# A nanobody against a BrnT family toxin

A tryptophan sits in a loop near the N-terminus of this BrnT family toxin from Pseudomonadota, marking a site that continues along a largely hydrophobic strand to a glutamate. The binder is a nanobody, numbered sequentially along its chain. Every structure and binding effect here is computed rather than measured.

Target: MRDFEWSTALILEDDRFDYGECRYRAMGYIGNRLHVVVFTPRGDAVHVISFRKANKREVKNYDQETQS

Starting nanobody: QVQLQESGGGLVAAGGSLRLSCAASGNTDSIRVMGWYRQAPGKERELVASILFTFLINYADSVKGRFTISRDNAKNTVYLAMASLKPEDTAVYYCAASTRRLLRHYLDDESDYNYWGQGTQVTVSS

Modelled complex:
């Protein structure tokens, strides 16, 4: 998590929350491996809700969205 | 509708400092990314710095280490602190905002910013 590449991350807002809390999904690299982070911003930092390696479909979607 | 109002530009000697401000008004809850662009005479408008939330920041290489972008979400205001100014920093500086929900690399794609201020002149004298 520490070396997550925010500068190249694809971030999507998810407004489907029940509690008034905005959640975001970031797909971004740590080294040469794409990861998925679900988080909510808290002050000047993030609160990580979940974190995992991206699956093949997510890598494909990331490549399609970032090649332009 | 979102309105952006810049302030803080002016004339400064080389090596000096300025702090630009950009206040957003209107439908400010829709704003996602804010940033600063600049345009020198005869040149294309270029990204200077951009910020998502208060901490996801990007700088142009030419200003890295000299300029600092920051954002006060409670005031809907973004700032650009400019230090060690050089004559080549002379330009009209524009505040820009994006309301797009897909938050890719808006930092380097001017077309993703859909609200713009009027611009403020910064002139750095030798």
């Amino acid at each position: 998590m520490r070396d997550f590449e925010w500068s190249t991350a694809l971030i999507l807002e998810d407004d489907r929350f029940d509690y008034g809390e905005c959640r975001y999904r970031a797909m971004g690299y740590i080294g040469n491996r794409l990861h998925v982070v679900v988080f909510t911003p808290r002050g000047d930092a993030v609160h990580v809700i979940s974190f995992r390696k991206a699956n093949k479909r997510e890598v494909k979607n990331y490549d399609q969205e970032t090649q332009s | 509708q979102v309105q952006l109002q810049e302030s803080g530009g002016g004339l400064v000697a080389a090596g000096g400092s300025l702090r630009l401000s950009c206040a957003a008004s209107g439908n400010t809850d829709s704003i996602r990314v804010m940033g600063w662009y600049r345009q020198a005479p005869g040149k294309e408008r270029e990204l200077v710095a951009s910020i998502l939330f208060t901490f996801l920041i990007n700088y142009a290489d030419s200003v890295k280490g000299r300029f600092t972008i920051s954002r006060d979400n409670a005031k809907n205001t973004v700032y650009l602190a400019m230090a060690s100014l050089k004559p080549e920093d002379t330009a009209v500086y524009y505040c820009a905002a994006s309301t797009r929900r897909l938050l890719r690399h808006y930092l380097d794609d001017e077309s993703d910013y859909n609200y713009w201020g009027q611009g403020t002149q910064v002139t750095v004298s030798s």

The nanobody's CDR3 pairs backbone to backbone with target Ile11 and Glu13. CDR2 lays hydrophobic side chains against target Trp6, Tyr24, Phe39, Pro41 and Val46, and CDR1 adds a salt bridge.

Each candidate is made from, and compared with, the reference, meaning the best design so far. Mutated residues belong to the binder, and the residues they touch belong to the target.

## His105→Trp

His105, in CDR3, grazes Ser7, Thr8 and Ala9. The candidate and the reference are predicted to bind about the same. Tryptophan packs against Ile11 and hydrogen-bonds to the Trp6 backbone, but CDR3 loses its pairing with Ile11 and Glu13, perhaps cancelling the gain.

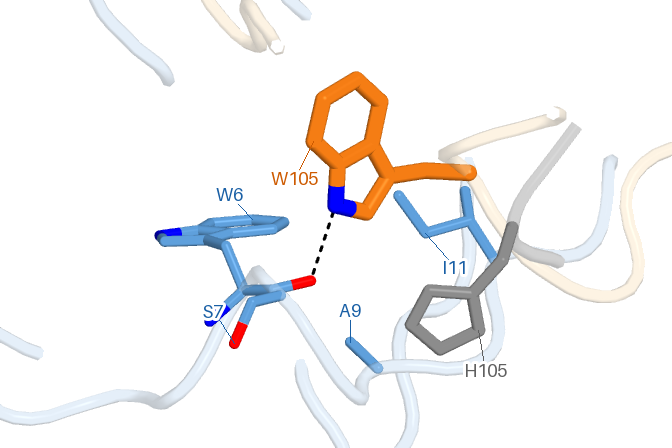
His105→Trp near target Trp6 and Ile11, with the old side chain gray, the new one orange and target residues blue. In every panel, a dashed line is a polar contact in that particular model; the description keeps to bonds found in a majority of the models.

## Arg104→Gly

Arg104, in CDR3, rests on Leu10 and hydrogen-bonds to Ser68 and the Glu65 backbone. The prediction is flat. Glycine gives up those contacts and pairs its backbone with Ile11, so the arginine side chain seems dispensable.

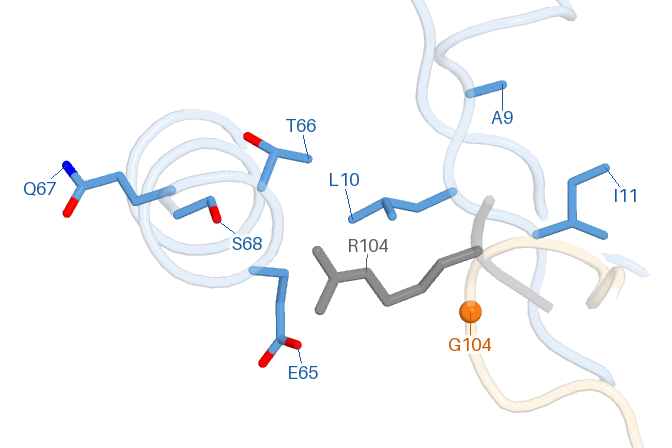
Arg104→Gly near target Leu10, Ile11, Glu65 and Ser68.

## Phe53→Lys

Phe53, in CDR2, sits against Tyr24, Phe39 and Pro41. Binding is expected to stay level. Lysine only skims Glu13 and Tyr24, but binder Leu52 and Phe55 now meet Tyr24 and may compensate.

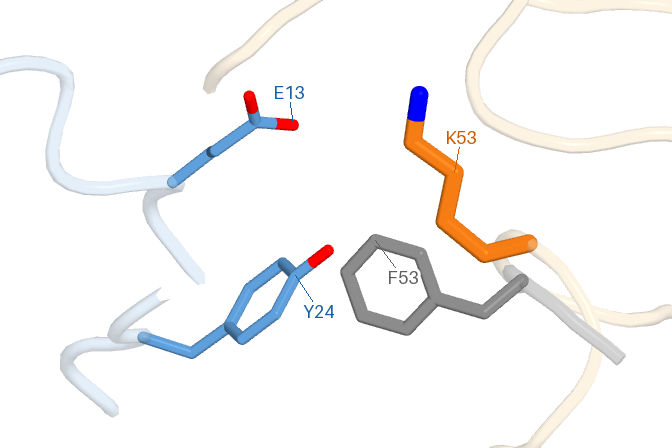
Phe53→Lys near target Glu13 and Tyr24.

## His105→Gln

The histidine has only glancing contact with Ser7 through Ala9. Against the reference, modelled binding is much the same. Glutamine leans on Ser7, while binder Arg101 loses its backbone bond to Glu13.

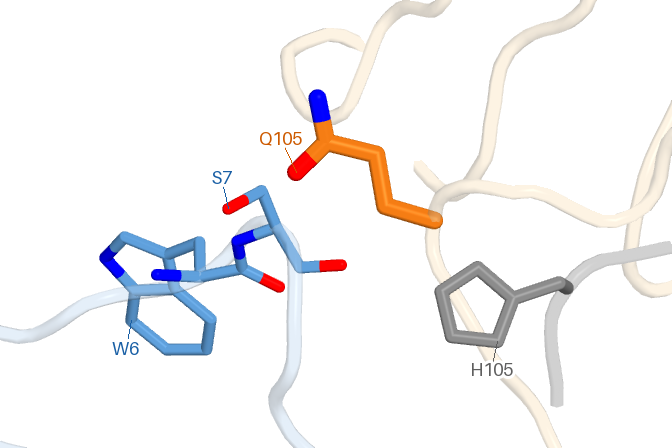
His105→Gln near target Trp6 and Ser7.

## Arg32→Tyr

Arg32 makes the CDR1 salt bridge, to Glu13. Here the prediction is that binding goes down. The candidate has no reliable placement on the target, but losing the charge pair is a plausible cause.

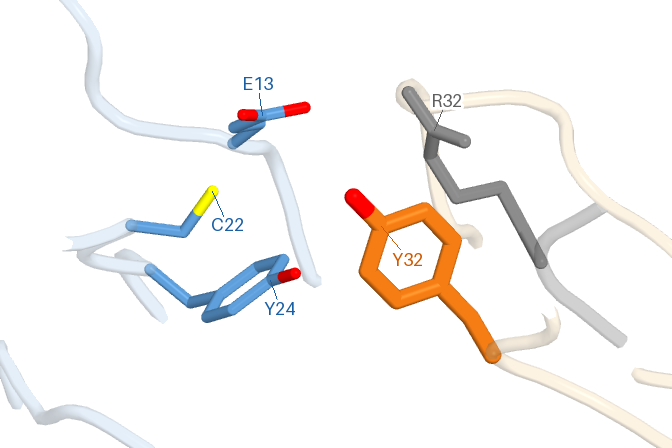
Arg32→Tyr near target Glu13 and Tyr24.

## Leu103→Phe

Leu103, in CDR3, meets Ile11 with both backbone and side chain. Binding is expected to hold roughly steady. The pose is too uncertain to show how the ring fits.

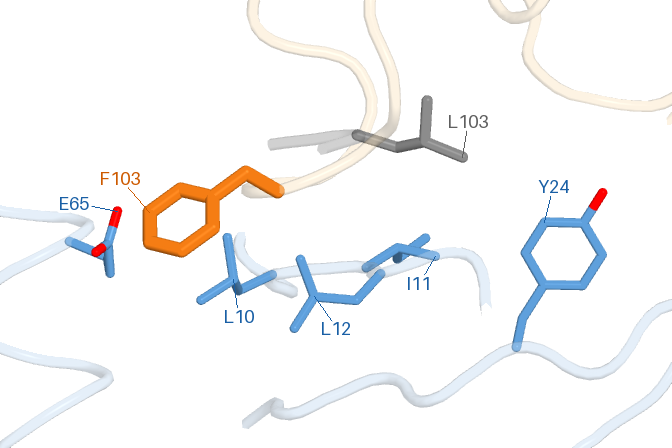
Leu103→Phe on the earlier pose, near target Ile11 and Tyr24.

## Arg32→Ile + Arg101→Trp + Leu103→Pro

Arg32 forms a salt bridge with Glu13, and Arg101 with Asp15, while the Arg101 and Leu103 backbones pair with the target strand. The candidate is predicted to bind more weakly, and no dependable pose emerges. Both charges disappear, and proline lacks the amide hydrogen used in strand pairing; any of these could be responsible.

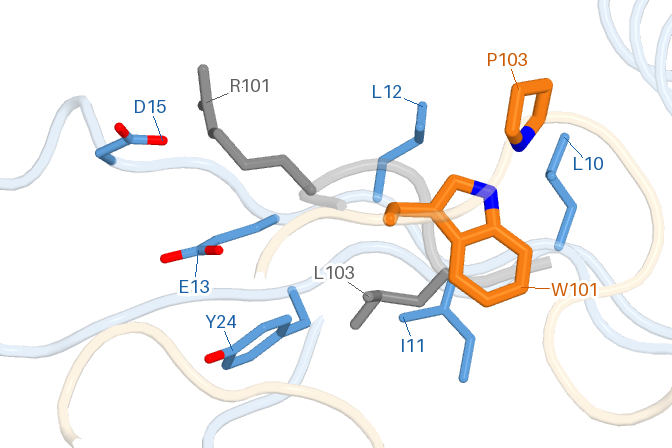
Arg101→Trp + Leu103→Pro on the earlier pose, near target Ile11, Glu13 and Asp15.

## Leu52→Met + Leu103→Ile + His105→Trp

Leu52, in CDR2, brushes Ile11, Leu103 pairs with it, and His105 skims Ser7 through Ala9. Predicted binding is up, and this becomes the reference.

Met52 reaches Ile11 and Tyr24, Ile103 keeps its predecessor's contacts, and Trp105 lies loosely by Trp6 and Ile11. Flexible methionine may fill space better, and β-branched isoleucine suits a strand. Tryptophan alone made no difference earlier, and the gain cannot be assigned to one mutation.

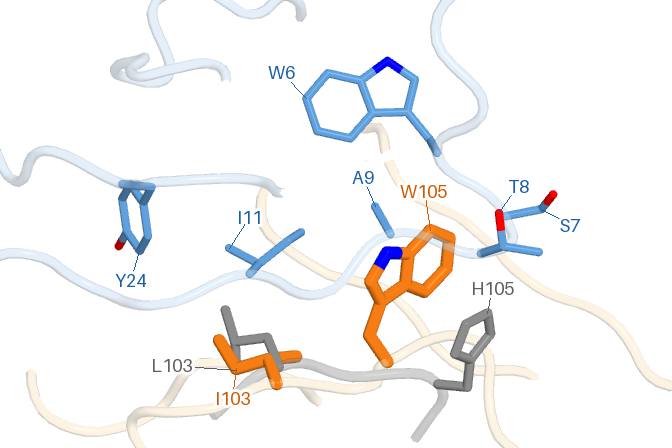
Leu103→Ile + His105→Trp near target Trp6, Ile11 and Tyr24.

## Tyr106→Pro

Tyr106, in CDR3, lies against Ser7. Binding is expected to increase, and the proline is carried forward. It hardly reaches Ser7, but binder Leu102 gains contact with Leu10, and binder Arg104 with Thr66, while CDR2 sheds some packing. Proline may help by stiffening CDR3 in a favorable shape.

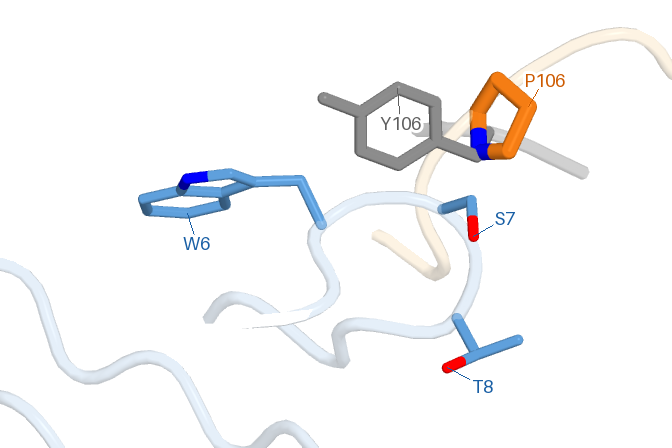
Tyr106→Pro near target Trp6, Ser7 and Thr8.

## Trp105→His

In this reference, Trp105 pairs its backbone with Ala9. Restoring histidine gives far weaker predicted binding. The pairing survives and histidine touches Ser7, so the contacts do not explain the drop. Tryptophan's bulk may matter in the altered loop.

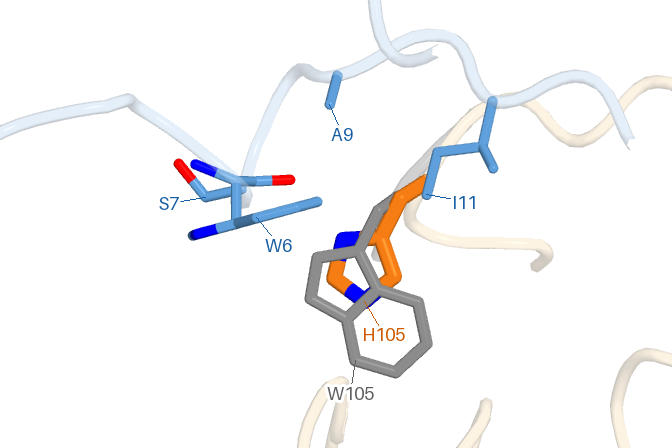
Trp105→His near target Ser7 and Ala9.

## Leu102→Met + Ile103→Pro + Arg104→Gln

Leu102 nestles against Leu10, Leu12 and Glu65, Ile103 pairs with Ile11, and Arg104 engages Thr66 and Ser68. Predicted binding is sharply down, with no trustworthy pose. Proline interrupting the strand pairing is a natural suspect, though it is never tested alone.

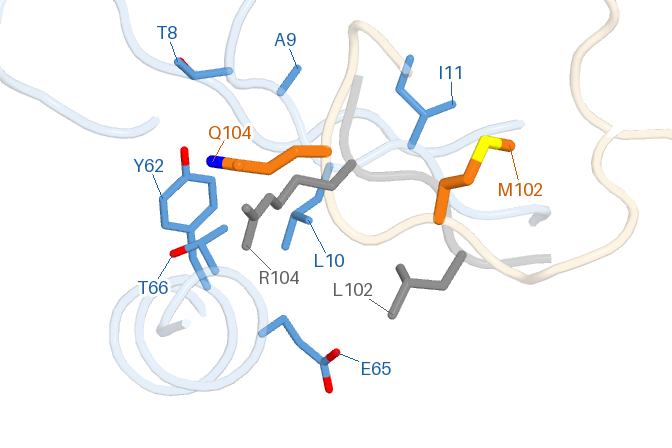
Leu102→Met + Arg104→Gln near target Leu10, Glu65 and Thr66.

## Trp105→Tyr

Trp105 holds the backbone bond to Ala9. With tyrosine, binding is expected to fall steeply. The bond remains and the ring contacts Trp6 and Ser7, so aromatic contact alone apparently cannot replace the indole.

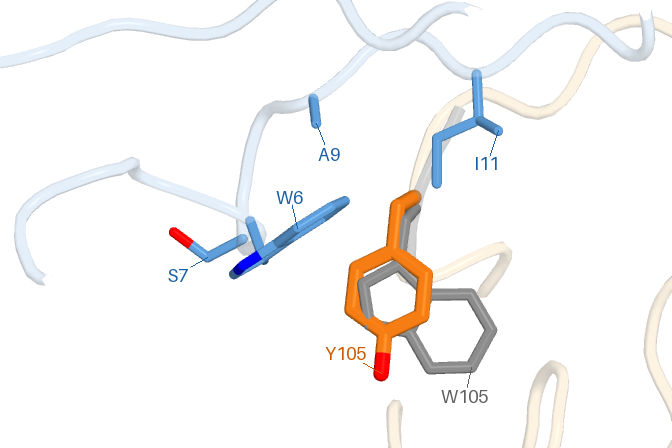
Trp105→Tyr near target Trp6, Ser7 and Ala9.

## Met52→Phe + Arg101→Gln + Arg104→Asn

Met52 touches Ile11, Arg101 bonds to the Glu13 backbone and the Asp15 carboxylate, and Arg104 reaches Thr66 and Ser68. The candidate is predicted to bind far more weakly.

Phe52 spreads across Ile11, Tyr24 and Phe39, Gln101 keeps the backbone pairing without the salt bridge, and Asn104 makes only faint contacts. Binder Phe53 loses Phe39, and binder Thr54 its bond to Gly43. Crowding in CDR2 or the lost charge could contribute.

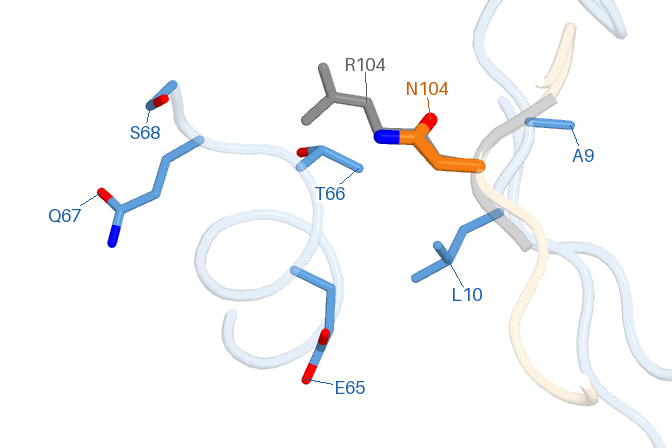
Arg104→Asn near target Leu10, Glu65 and Thr66.

## Phe53→Tyr

Phe53 still covers Tyr24, Phe39 and Pro41. The prediction is a large drop. Tyrosine touches the same residues, leaving no obvious explanation. Its rigid ring may hold the hydroxyl against a nonpolar patch, whereas the flexible lysine tolerated earlier could turn away.

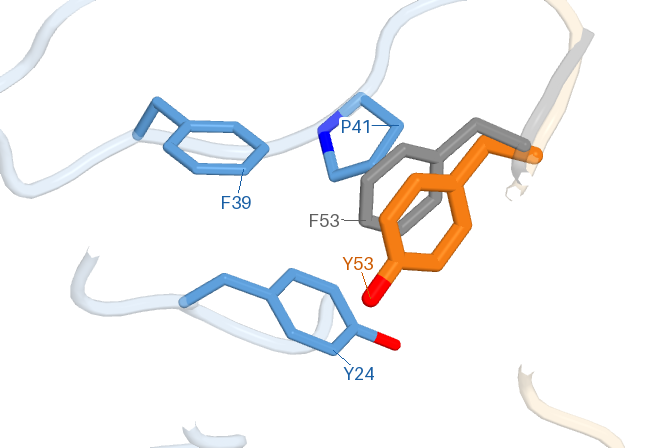
Phe53→Tyr near target Tyr24, Phe39 and Pro41.

## Trp105→Phe

The starting point is again Trp105, paired with Ala9. Binding is expected to decrease, though less than with histidine or tyrosine. Phenylalanine only grazes Trp6 through Ala9 and loses the pairing. Together, these candidates suggest a preference for a large, mostly nonpolar ring system.

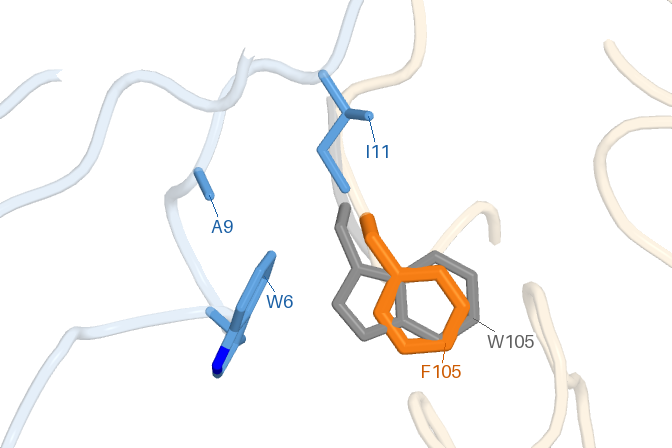
Trp105→Phe near target Trp6, Ala9 and Ile11.

## Arg104→Asn

Arg104 rests on Thr66, hydrogen-bonding to its backbone and to Ser68. Candidate and reference are predicted to bind about equally. Asparagine makes only light contact, so the arginine's bonds again seem worth little. The earlier loss with Met52→Phe + Arg101→Gln + Arg104→Asn therefore probably involves the other mutations.

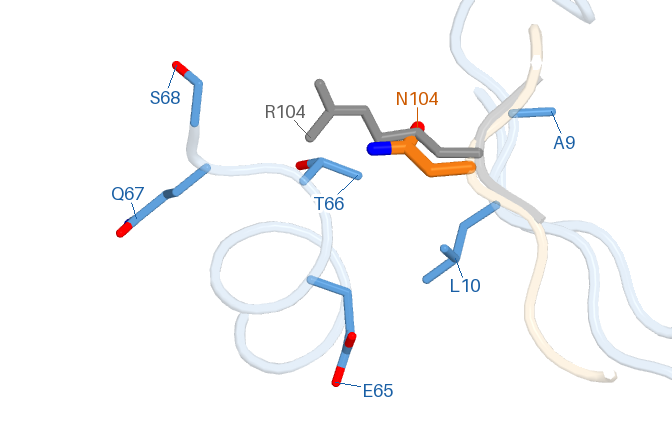
Arg104→Asn near target Glu65, Thr66 and Ser68.

## Arg104→Tyr

The arginine's partners remain Thr66 and Ser68. Predicted binding is up, making this the new reference. Tyrosine packs against Thr8 and Thr66, and binder Trp105 gains a backbone bond to Thr8. The broad ring may bridge the target's strand and helix while helping the pairing extend.

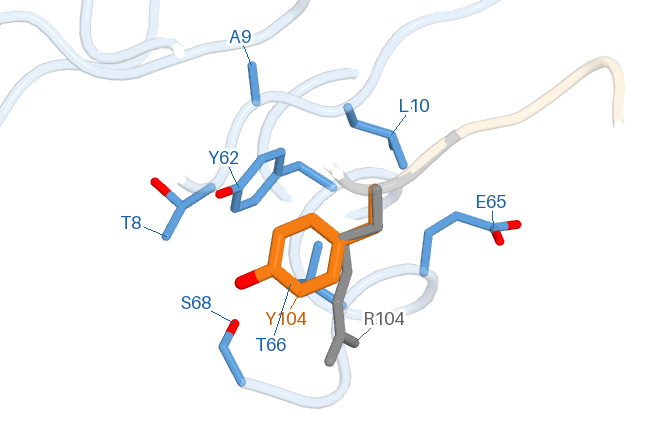
Arg104→Tyr near target Thr8 and Thr66.

## Asn58→Tyr

Asn58, in CDR2, has no lasting contact with the target. Binding is expected to decrease greatly. Tyrosine makes no lasting contact either, although binder Trp105 loses its bond to Thr8. The effect is presumably indirect, perhaps through loop shape.

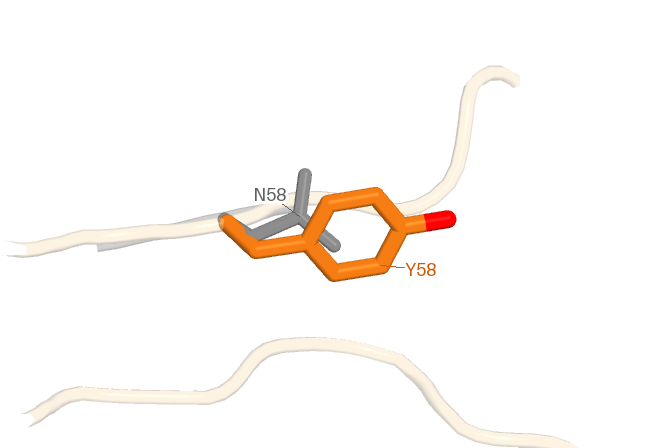
Asn58→Tyr, with no target residue close enough to draw.

## Tyr104→His

Tyr104 lies against Thr8 and Thr66. The candidate is predicted to bind more weakly than the reference. Histidine touches both threonines, but binder Trp105 again loses its bond to Thr8. The smaller, more polar ring may support that pairing less well.

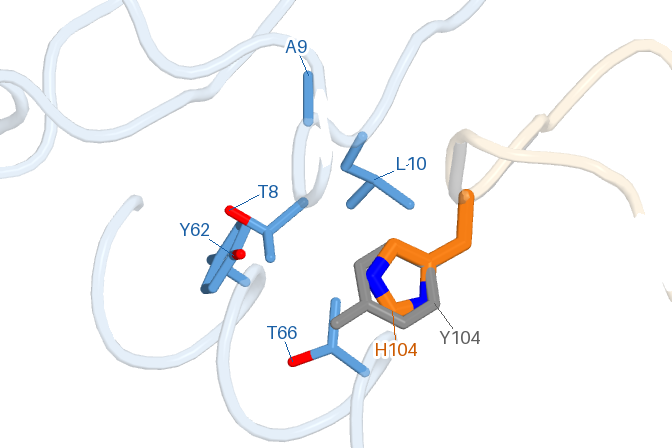
Tyr104→His near target Thr8 and Thr66.

## What this target wants from a binder

The best design carries Leu52→Met + Leu103→Ile + Arg104→Tyr + His105→Trp + Tyr106→Pro. It is predicted to bind far better than the start, with moderate confidence in the modelled interface.

Final nanobody: QVQLQESGGGLVAAGGSLRLSCAASGNTDSIRVMGWYRQAPGKERELVASIMFTFLINYADSVKGRFTISRDNAKNTVYLAMASLKPEDTAVYYCAASTRRLIYWPLDDESDYNYWGQGTQVTVSS

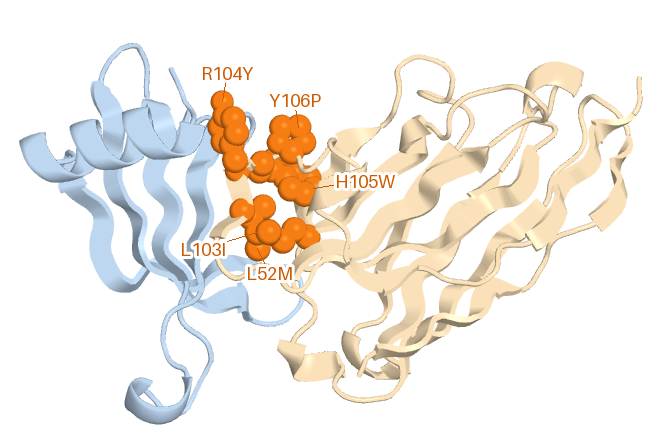
The final complex, with the target pale blue, the binder pale orange and the changed side chains as orange spheres.

The predictions favor a CDR3 that extends the target's sheet, with binder Arg101, Ile103 and Trp105 pairing their backbones with Glu13, Ile11, Ala9 and Thr8. They favor tyrosine at binder position 104, against Thr8 and Thr66, and proline at 106. In that loop, tryptophan at 105 beats every smaller ring tried.

Around this strand, the favored design keeps binder Arg32 opposite Glu13 and Leu102 against Leu10 and Leu12. Its CDR2 offers hydrophobic side chains: Met52 on Ile11, Phe53 on Tyr24, Phe39 and Pro41, Phe55 on Val46, and Leu56 on Trp6, although the last two are never varied.

The predictions argue against removing the charge at binder position 32, adding a ring hydroxyl at 53, or placing tyrosine at 58. Proline at 103 and loss of Arg101 also look risky, though both appear only alongside other mutations.